# Fitting a helical minibinder to a bacterial toxin

A tryptophan on a β-strand marks the binding site on this target, the toxin component of a toxin-antitoxin system from Gammaproteobacteria. The site also takes in aliphatic side chains, an N-terminal helix and charged loops. All structures and binding outcomes described here come from computational prediction, not from measurement.

Target sequence: MCNKAAAILKWLEFTEESVILINSRDGFMNWAVSSRSAKNNGAFFKTKKNIIEIPEQSLASNNLVLEEKNGEKVQANIWFPYAHKDASVIEYKITSERFDHILTLILLPRNLKVWKPKDLN

Starting 80-residue binder: SERLKQIVLAFIAAVLIIVRLLRRSSESSREGLMQLLRDAFEAFHEQIEEMRANGEFDFDDGDIDDLVDAEFRRPLRRRS

Structure prediction before any mutation:
């Protein structure tokens, strides 16, 4: 079991999919995991070093929507302030039956770069 | 602990498989995939809470990204 999980994760290392998984509670991120492609494009959150709030305009912050089955297209700059104003990401929201935690999936276009200008220097 | 690592890695792997299937699925299939994802998320939290109740816990939430990143960088058989 353990070896198969590690092999699956290694296999996904070669995927070009830009994806982020975010676990949050009470509007703040507990942890976030980015694929290699997402990290290379600047799409990651440093939850270990920072207290990071879920964006107000996100699906994750919308208390009227507990779950979105088909994904919601949202402006990328809601999640990544330096993204192109015309760029979009797909956001999925899964709420625990206990309603203490939210799992957010963010699917980014493969070529969308979201680095801060200073991080590029 | 090794058990915590196994629980975390298994959950992340399951989520990533489901995400890949979501990208390929028809609209009618997505409801089932989202239910599987919800079930996996609930099971993950049940296992974590069981470990906390048993006092077997020295892992904070911020370490999950580091754990997954370390597994991505760990060599398997990179020679040849």
């Amino acid at each position: 079991m353990c070896n198969k999980a590690a092999a699956i994760l290694k296999w996904l290392e070669f995927t070009e999919e830009s994806v982020i998984l975010i676990n949050s509670r009470d509007g703040f991120m507990n942890w976030a995991v980015s694929s290699r492609s997402a990290k290379n494009n600047g799409a990651f959150f440093k939850t270990k070093k920072n207290i990071i709030e879920i964006p107000e305009q996100s699906l994750a912050s919308n208390n009227l929507v507990l779950e979105e089955k088909n994904g919601e297209k949202v402006q990328a700059n809601i999640w990544f302030p330096y993204a192109h104003k015309d760029a979009s990401v797909i956001e999925y929201k899964i709420t625990s039956e206990r309603f203490d935690h939210i799992l957010t999936l963010i699917l980014l276009p493969r070529n969308l770069k979201v680095w801060k200008p200073k991080d590029l220097n | 602990s090794e058990r915590l690592k196994q629980i975390v890695l298994a959950f992340i792997a399951a989520v990533l498989i489901i995400v890949r299937l979501l990208r390929r699925s028809s609209e009618s299939s997505r409801e089932g995939l989202m239910q599987l994802l919800r079930d996996a998320f609930e099971a993950f939290h049940e296992q974590i809470e069981e470990m906390r109740a048993n006092g077997e816990f020295d892992f904070d939430d911020g370490d999950i990204d580091d754990l997954v990143d370390a597994e991505f960088r760990r060599p398997l058989r990179r020679r040849s």

The binder's first helix lies against the target's N-terminal helix and strands, and its second covers the surface around target Ile94 and Leu103. The third meets the tryptophan, Trp31, and the target's Lys39 and Lys48. Each variant introduces swaps into the running best, initially the starting binder, and is judged against it.

## V19K, R23L, E31V and F41Y

Binder Val19 rests on target Leu105, while binder Arg23 and Glu31 form salt bridges with target Glu17 and Lys69. Binder Phe41 sits among the target's Ser96, His101, Ile102 and Leu103. Swapping all four is expected to reduce affinity greatly. The variant cannot be placed reliably, perhaps because it brings charge onto a nonpolar surface while removing ion pairs.

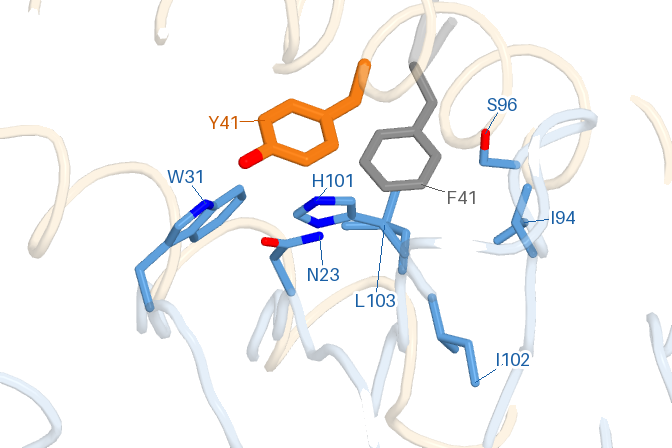
F41Y, with the variant laid onto the earlier pose, shows the old side chain in gray, the new in orange and target residues, including His101 and Leu103, in blue. Here and below, any dashes link polar atoms that lie close in one sampled model; only those that persist from model to model count as bonds in the text.

## I17F, I64L, D69N and R74A

The binder's Ile17 and Ile64 contact target Ile8 and Trp31, its Asp69 pairs with target Lys39, and its Arg74 grazes target Lys10. The variant is a poorer predicted binder, with no dependable pose. Altered hydrophobic shape or the lost aspartate charge could be responsible.

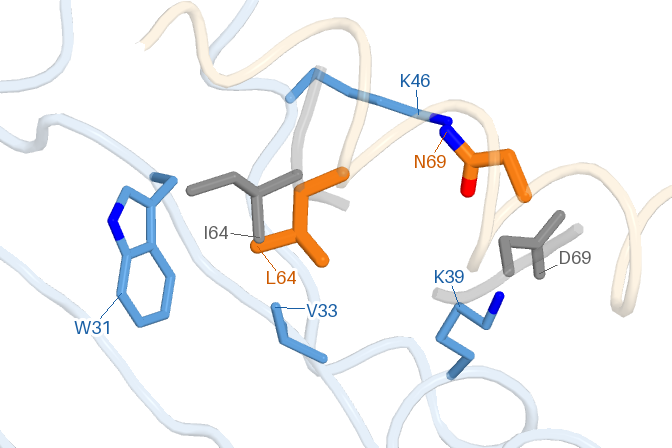
I64L and D69N are shown with target Trp31, Val33 and Lys39.

## L9Q

Leu9 in the binder's first helix meets the target's own Leu9. With glutamine there, the modelled interaction gets weaker. The binder's placement becomes uncertain, suggesting that a polar amide substitutes badly in this contact between leucines.

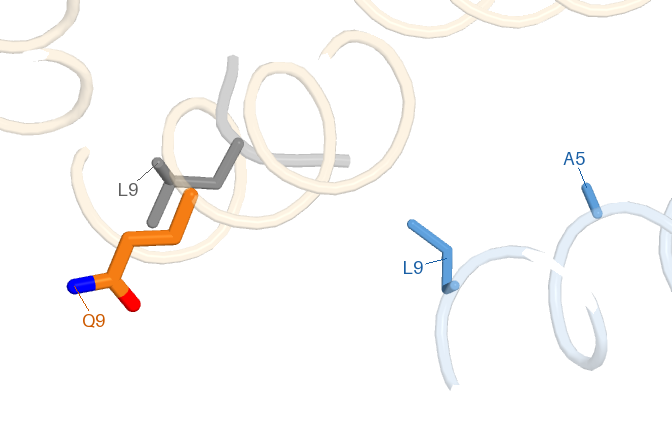
L9Q appears beside target Ala5 and Leu9.

## E71A

Binder Glu71, in the third helix, only brushes target Lys10. Alanine is predicted to be tolerated, with no clear gain, and is not kept. It makes marginal contact with target Leu9, and although contacts shift elsewhere, the glutamate appears to contribute little.

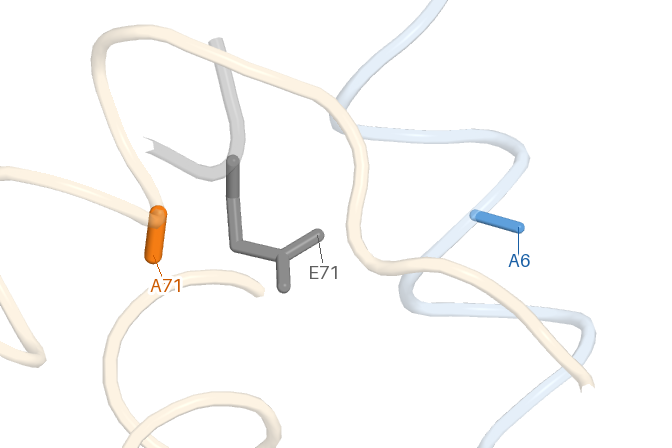
E71A is drawn with target Ala6.

## R20H, E27L, E42H and I64W

Binder Arg20 and Ile64 lie against target Trp11 and Trp31, respectively. Binder Glu42 hydrogen-bonds to target Ser96, and binder Glu27 skims target Asn70. After these swaps the modelled interface deteriorates sharply, leaving no trustworthy arrangement. Crowding at target Trp31 or disruption of the hydrogen bond is plausible, but neither is isolated.

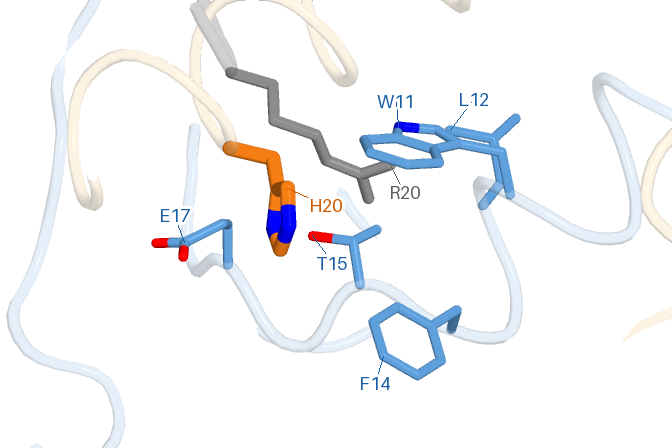
R20H is shown with target Trp11, Leu12 and Glu17.

## A10V, L16F, R20K and L37S

In the binder's first helix, Ala10 just reaches target Ala5, Leu16 meets target Leu12, and Arg20 meets target Trp11. Its second helix sets Leu37 against target Ile94 and Leu103. The combination is predicted to be severely damaging, and no convincing complex emerges. Serine may leave a hydrophobic patch uncovered, while phenylalanine may overfill a space suited to leucine.

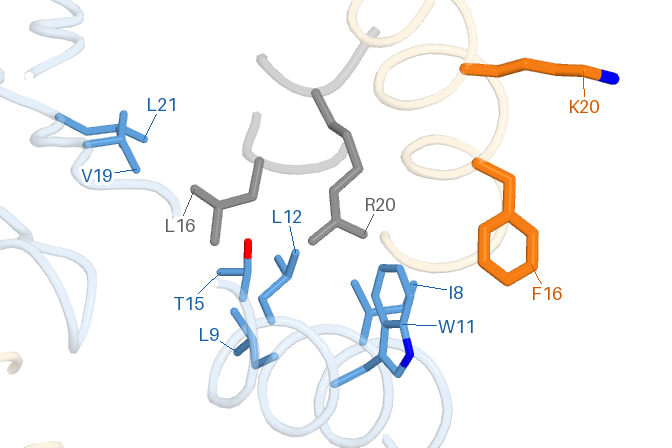
L16F and R20K, laid onto the earlier pose, appear with target Ile8, Trp11 and Leu12.

## E27A, E49D, D61N and R74A

Of these binder residues, only Asp61 has substantial contacts, with target Asn30 and Trp31. The binder's Glu27 and Arg74 are peripheral, and its Glu49 has no consistent partner. The swaps are expected to reduce affinity. The pose is too uncertain for contacts to explain why.

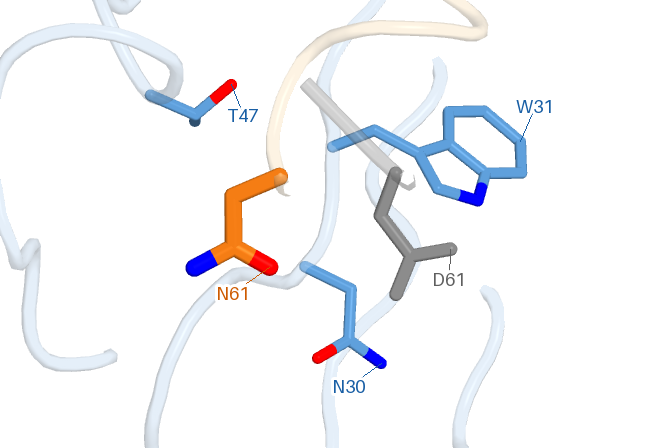
D61N, laid onto the earlier pose, is shown with target Asn30, Trp31 and Thr47.

## L22W and I64Y

Binder Leu22 and Ile64 face aromatic target residues, Tyr92 and Trp31. Making both binder residues aromatic gives a much poorer predicted binder, without a reliable pose. The rings may be too bulky. Every variant replacing Ile64 has fared worse, though always with other swaps present.

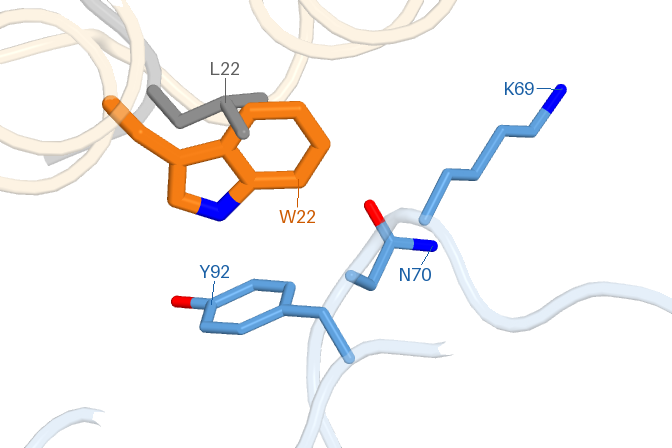
L22W appears with target Lys69, Asn70 and Tyr92.

## R23I and D65Q

Binder Arg23 contacts target Leu107 and forms a salt bridge with target Glu17, while binder Asp65 pairs with target Lys39. Replacing both is expected to enhance affinity, and this variant becomes the running best.

Binder Ile23 retains the arginine's neighbours and adds target Trp11. Binder Gln65 lies against the target's Trp31 and Lys48, hydrogen-bonding to its Thr47 and the backbone of its Ala32. Nonpolar contact and hydrogen bonds apparently outweigh the lost salt bridges, including that between binder Asp69 and target Lys39. Exposed ion pairs often contribute little because water competes for both charges. Neither swap can be credited alone.

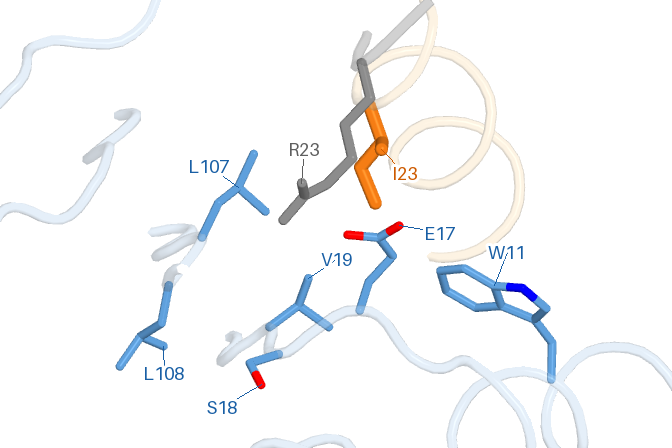
R23I is shown among target Trp11, Glu17 and Leu107.

## L76M

Binder Leu76 occupies a loop without lasting target contact. Methionine leaves predicted affinity essentially unchanged and is not adopted. It also finds no steady partner, which probably explains the indifference.

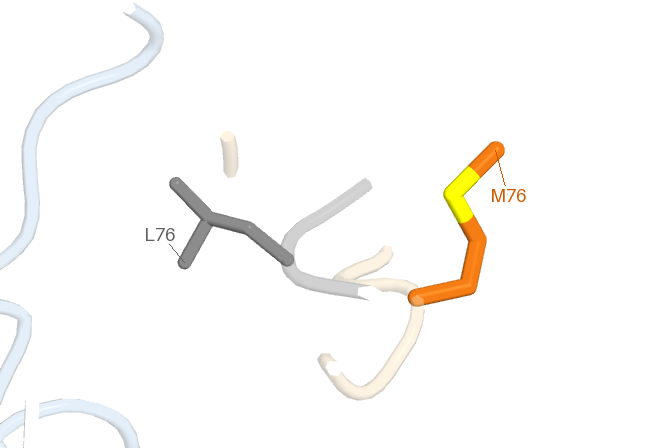
L76M is shown with the old binder laid onto the new pose and no target residue close enough to draw.

## V19I, R20E, R38K and F41W

Binder Val19 and Arg20 touch target Leu105 and Trp11. Binder Arg38 contacts target Ile94 and pairs with target Glu67, while binder Phe41 occupies the patch around target His101. With the four swaps, the modelled interaction gets weaker.

The replacements keep these partners, and binder Trp41 and Lys38 also reach target Thr95. However, the new lysine approaches the like charge of target Lys69, and binder Met34 loses target Ile94. Repulsion or displacement by the larger ring may outweigh the added contacts.

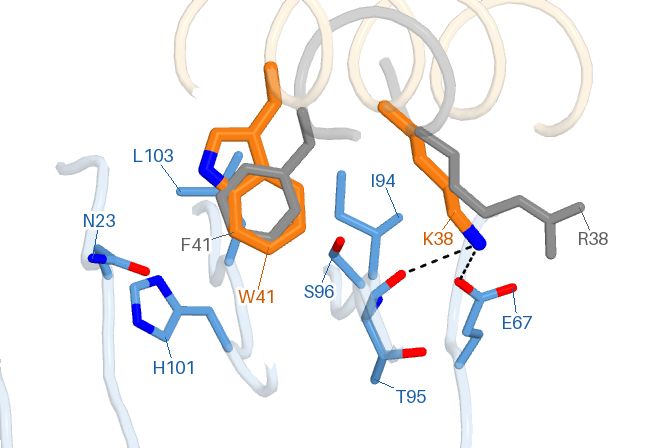
F41W and R38K appear with target Glu67, Ile94, Thr95 and His101.

## V68L

Binder Val68, in the third helix, rests against target Val33. With leucine, the modelled interface improves greatly, and the swap joins the running best.

Binder Leu68 now reaches target Trp31, and the binder's Arg73 and Pro75 engage target Lys39, although binder Arg38 loses its salt bridge. Leucine's extra reach probably lets it cover the tryptophan ring. It also favors helices more than β-branched valine does, which may steady this segment.

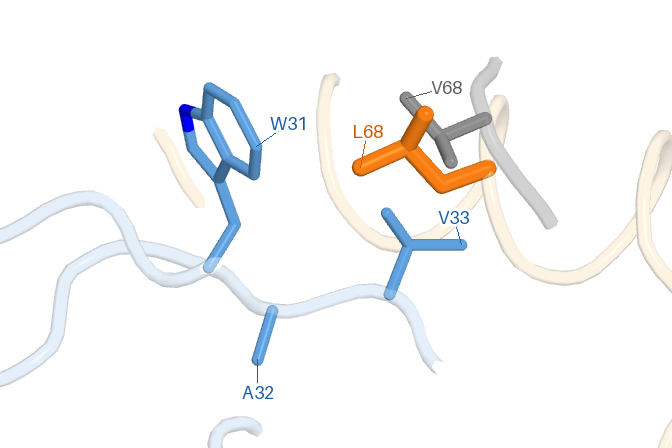
V68L is shown with target Trp31, Ala32 and Val33.

## L76E

The binder's Leu76 still lacks a regular partner. Glutamate is predicted to be tolerated, without evident benefit, and is not retained. It makes no stable contact either. Binder Arg73 and Pro75 release target Lys39, suggesting that those contacts are not the main benefit of V68L.

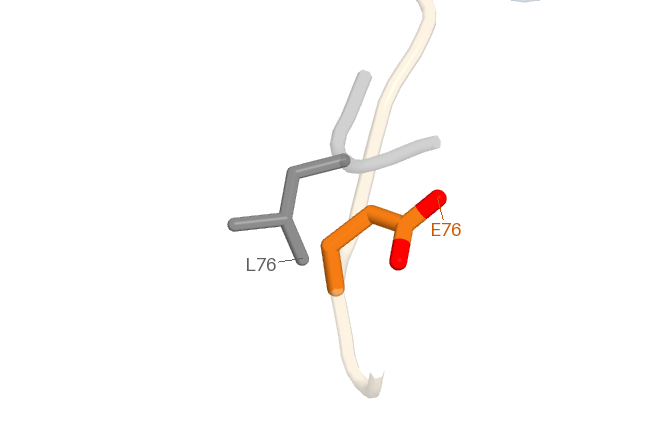
L76E is shown with the old binder superimposed on the new pose and no target residue within drawing range.

## F11L and R79S

Binder Phe11 meets target Trp31, whereas Arg79, in the binder's tail, scarcely reaches target Asn121. This pair of swaps is expected to reduce affinity substantially. Binder Leu11 still touches the tryptophan, but the binder's Ile12, Ala13 and Ile23 lose their respective contacts with target Leu9, Ala5 and Trp11. The smaller side chain may let the first helix shift, though a contribution from R79S cannot be excluded.

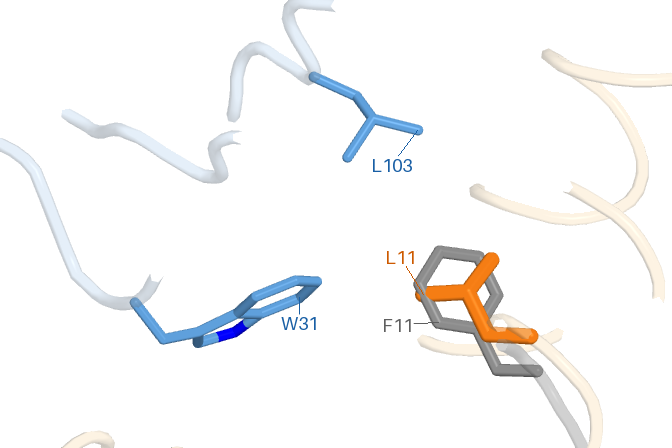
F11L appears beside target Trp31 and Leu103.

## A13R, F41V, E42Q and F72E

Binder Ala13 faces target Ala5 and Leu9, and binder Phe72 covers target Leu9, Leu12 and Val33. Binder Phe41 fills the patch around target His101, beside binder Glu42, which hydrogen-bonds to target Ser96 and the Glu97 backbone. The modelled interface deteriorates markedly with these swaps.

Binder Val41 only grazes target Ile94 and Leu103, while binder Gln42 keeps the bond to the serine. Binder Arg13 brings charge against target Ile8 and Leu9, and binder Glu72 exchanges hydrophobic contacts for a salt bridge with target Lys39. Lost nonpolar coverage is the likely shared cause.

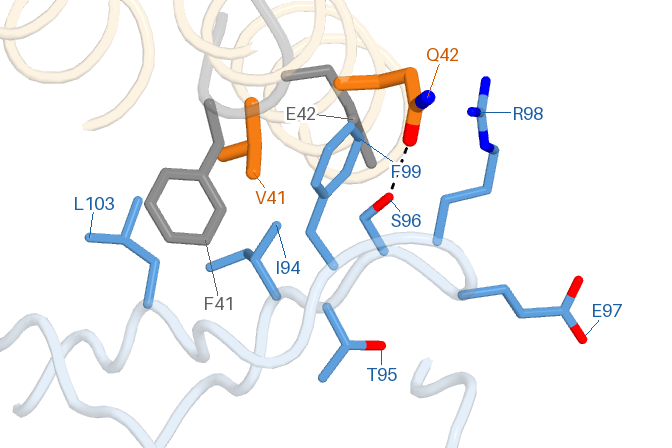
F41V and E42Q are drawn with target Ile94, Ser96, Phe99 and Leu103.

## H45Q

His45, in the binder's second helix, contacts target Phe99 and His101. Glutamine makes this a poorer predicted binder. It keeps only the histidine as a partner, suggesting that a flexible amide covers this aromatic pair less effectively than a ring does.

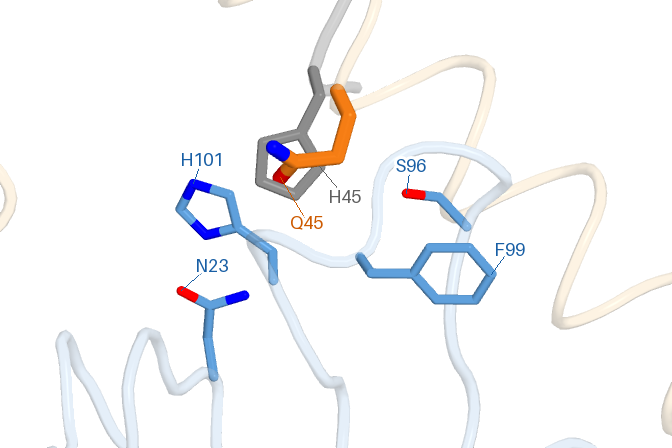
H45Q is shown with target Phe99 and His101.

## V15A, Q35D, R38K and H45L

Binder Val15 touches target Leu21, and binder Gln35 has no persistent contact. Binder Arg38 rests on target Ile94, and binder His45 on target Phe99 and His101. Together the swaps are predicted to be advantageous, and all enter the running best.

Binder Asp35 forms a salt bridge with target Lys69, while binder Lys38 pairs with target Glu67 and hydrogen-bonds to the backbone of target Thr95. The aspartate may offset the repulsion suspected when R38K appeared earlier. Binder Leu45 holds both aromatic partners, unlike glutamine, and binder Ala15 largely withdraws from target Leu21. The individual contributions remain unresolved.

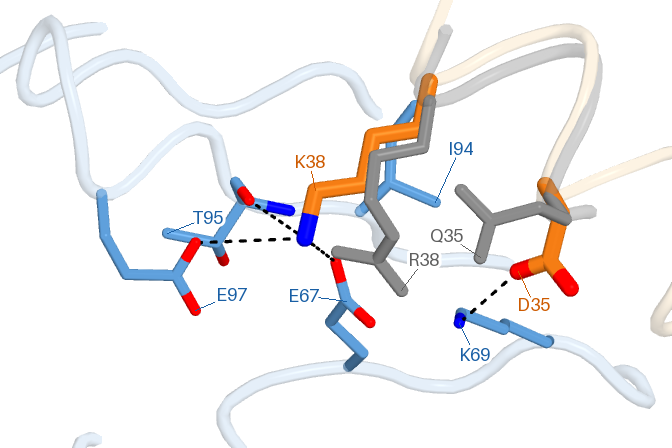
R38K and Q35D appear with target Glu67, Lys69, Ile94 and Thr95.

## The resulting design

The best design overall carries V15A, R23I, Q35D, R38K, H45L, D65Q and V68L. It is a far better predicted binder than the starting sequence, and its interface is modelled with confidence.

Final sequence: SERLKQIVLAFIAAALIIVRLLIRSSESSREGLMDLLKDAFEAFLEQIEEMRANGEFDFDDGDIQDLLDAEFRRPLRRRS

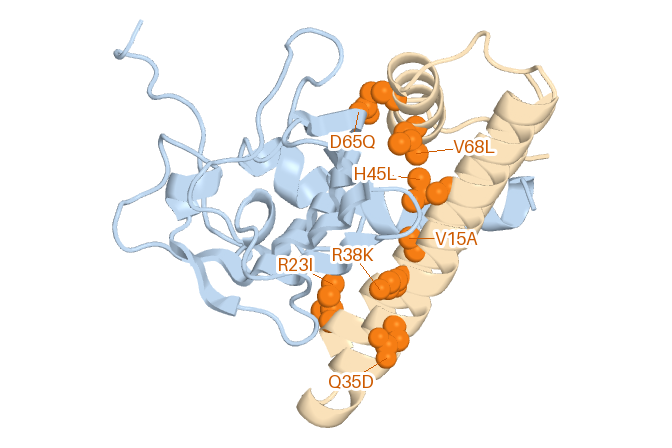
The whole final complex shows the target in pale blue, the binder in pale orange and the side chains that differ from the start as orange spheres.

## What this target asks of a binder

The predictions favor well-fitted hydrophobic coverage of target Trp31 by binder Phe11, Ile64 and Leu68, with the clearest evidence for leucine at position 68. They also favor binder Leu37 and Phe41 over the strands bearing target Ile94 and Leu103, and a side chain at binder position 45 that spans target Phe99 and His101. The target's N-terminal helix is met mainly by nonpolar binder residues, including Ala13, Leu16, Ile17, Ile23 and Phe72.

Polar residues appear most useful where they have specific partners. Binder Gln65 bonds to target Ala32 and Thr47, binder Glu42 to target Ser96, and binder Asp35 and Lys38 complement target Lys69 and Glu67. Swaps at binder positions 71 and 76 make little predicted difference.

The predictions disfavor glutamine at binder positions 9 and 45. More tentatively, because the swaps come in groups, they argue against replacing Phe11 or Phe41, placing large rings at positions 16, 22 or 64, and putting polar or charged groups at positions 13, 19, 37 or 72 on the binder's hydrophobic face.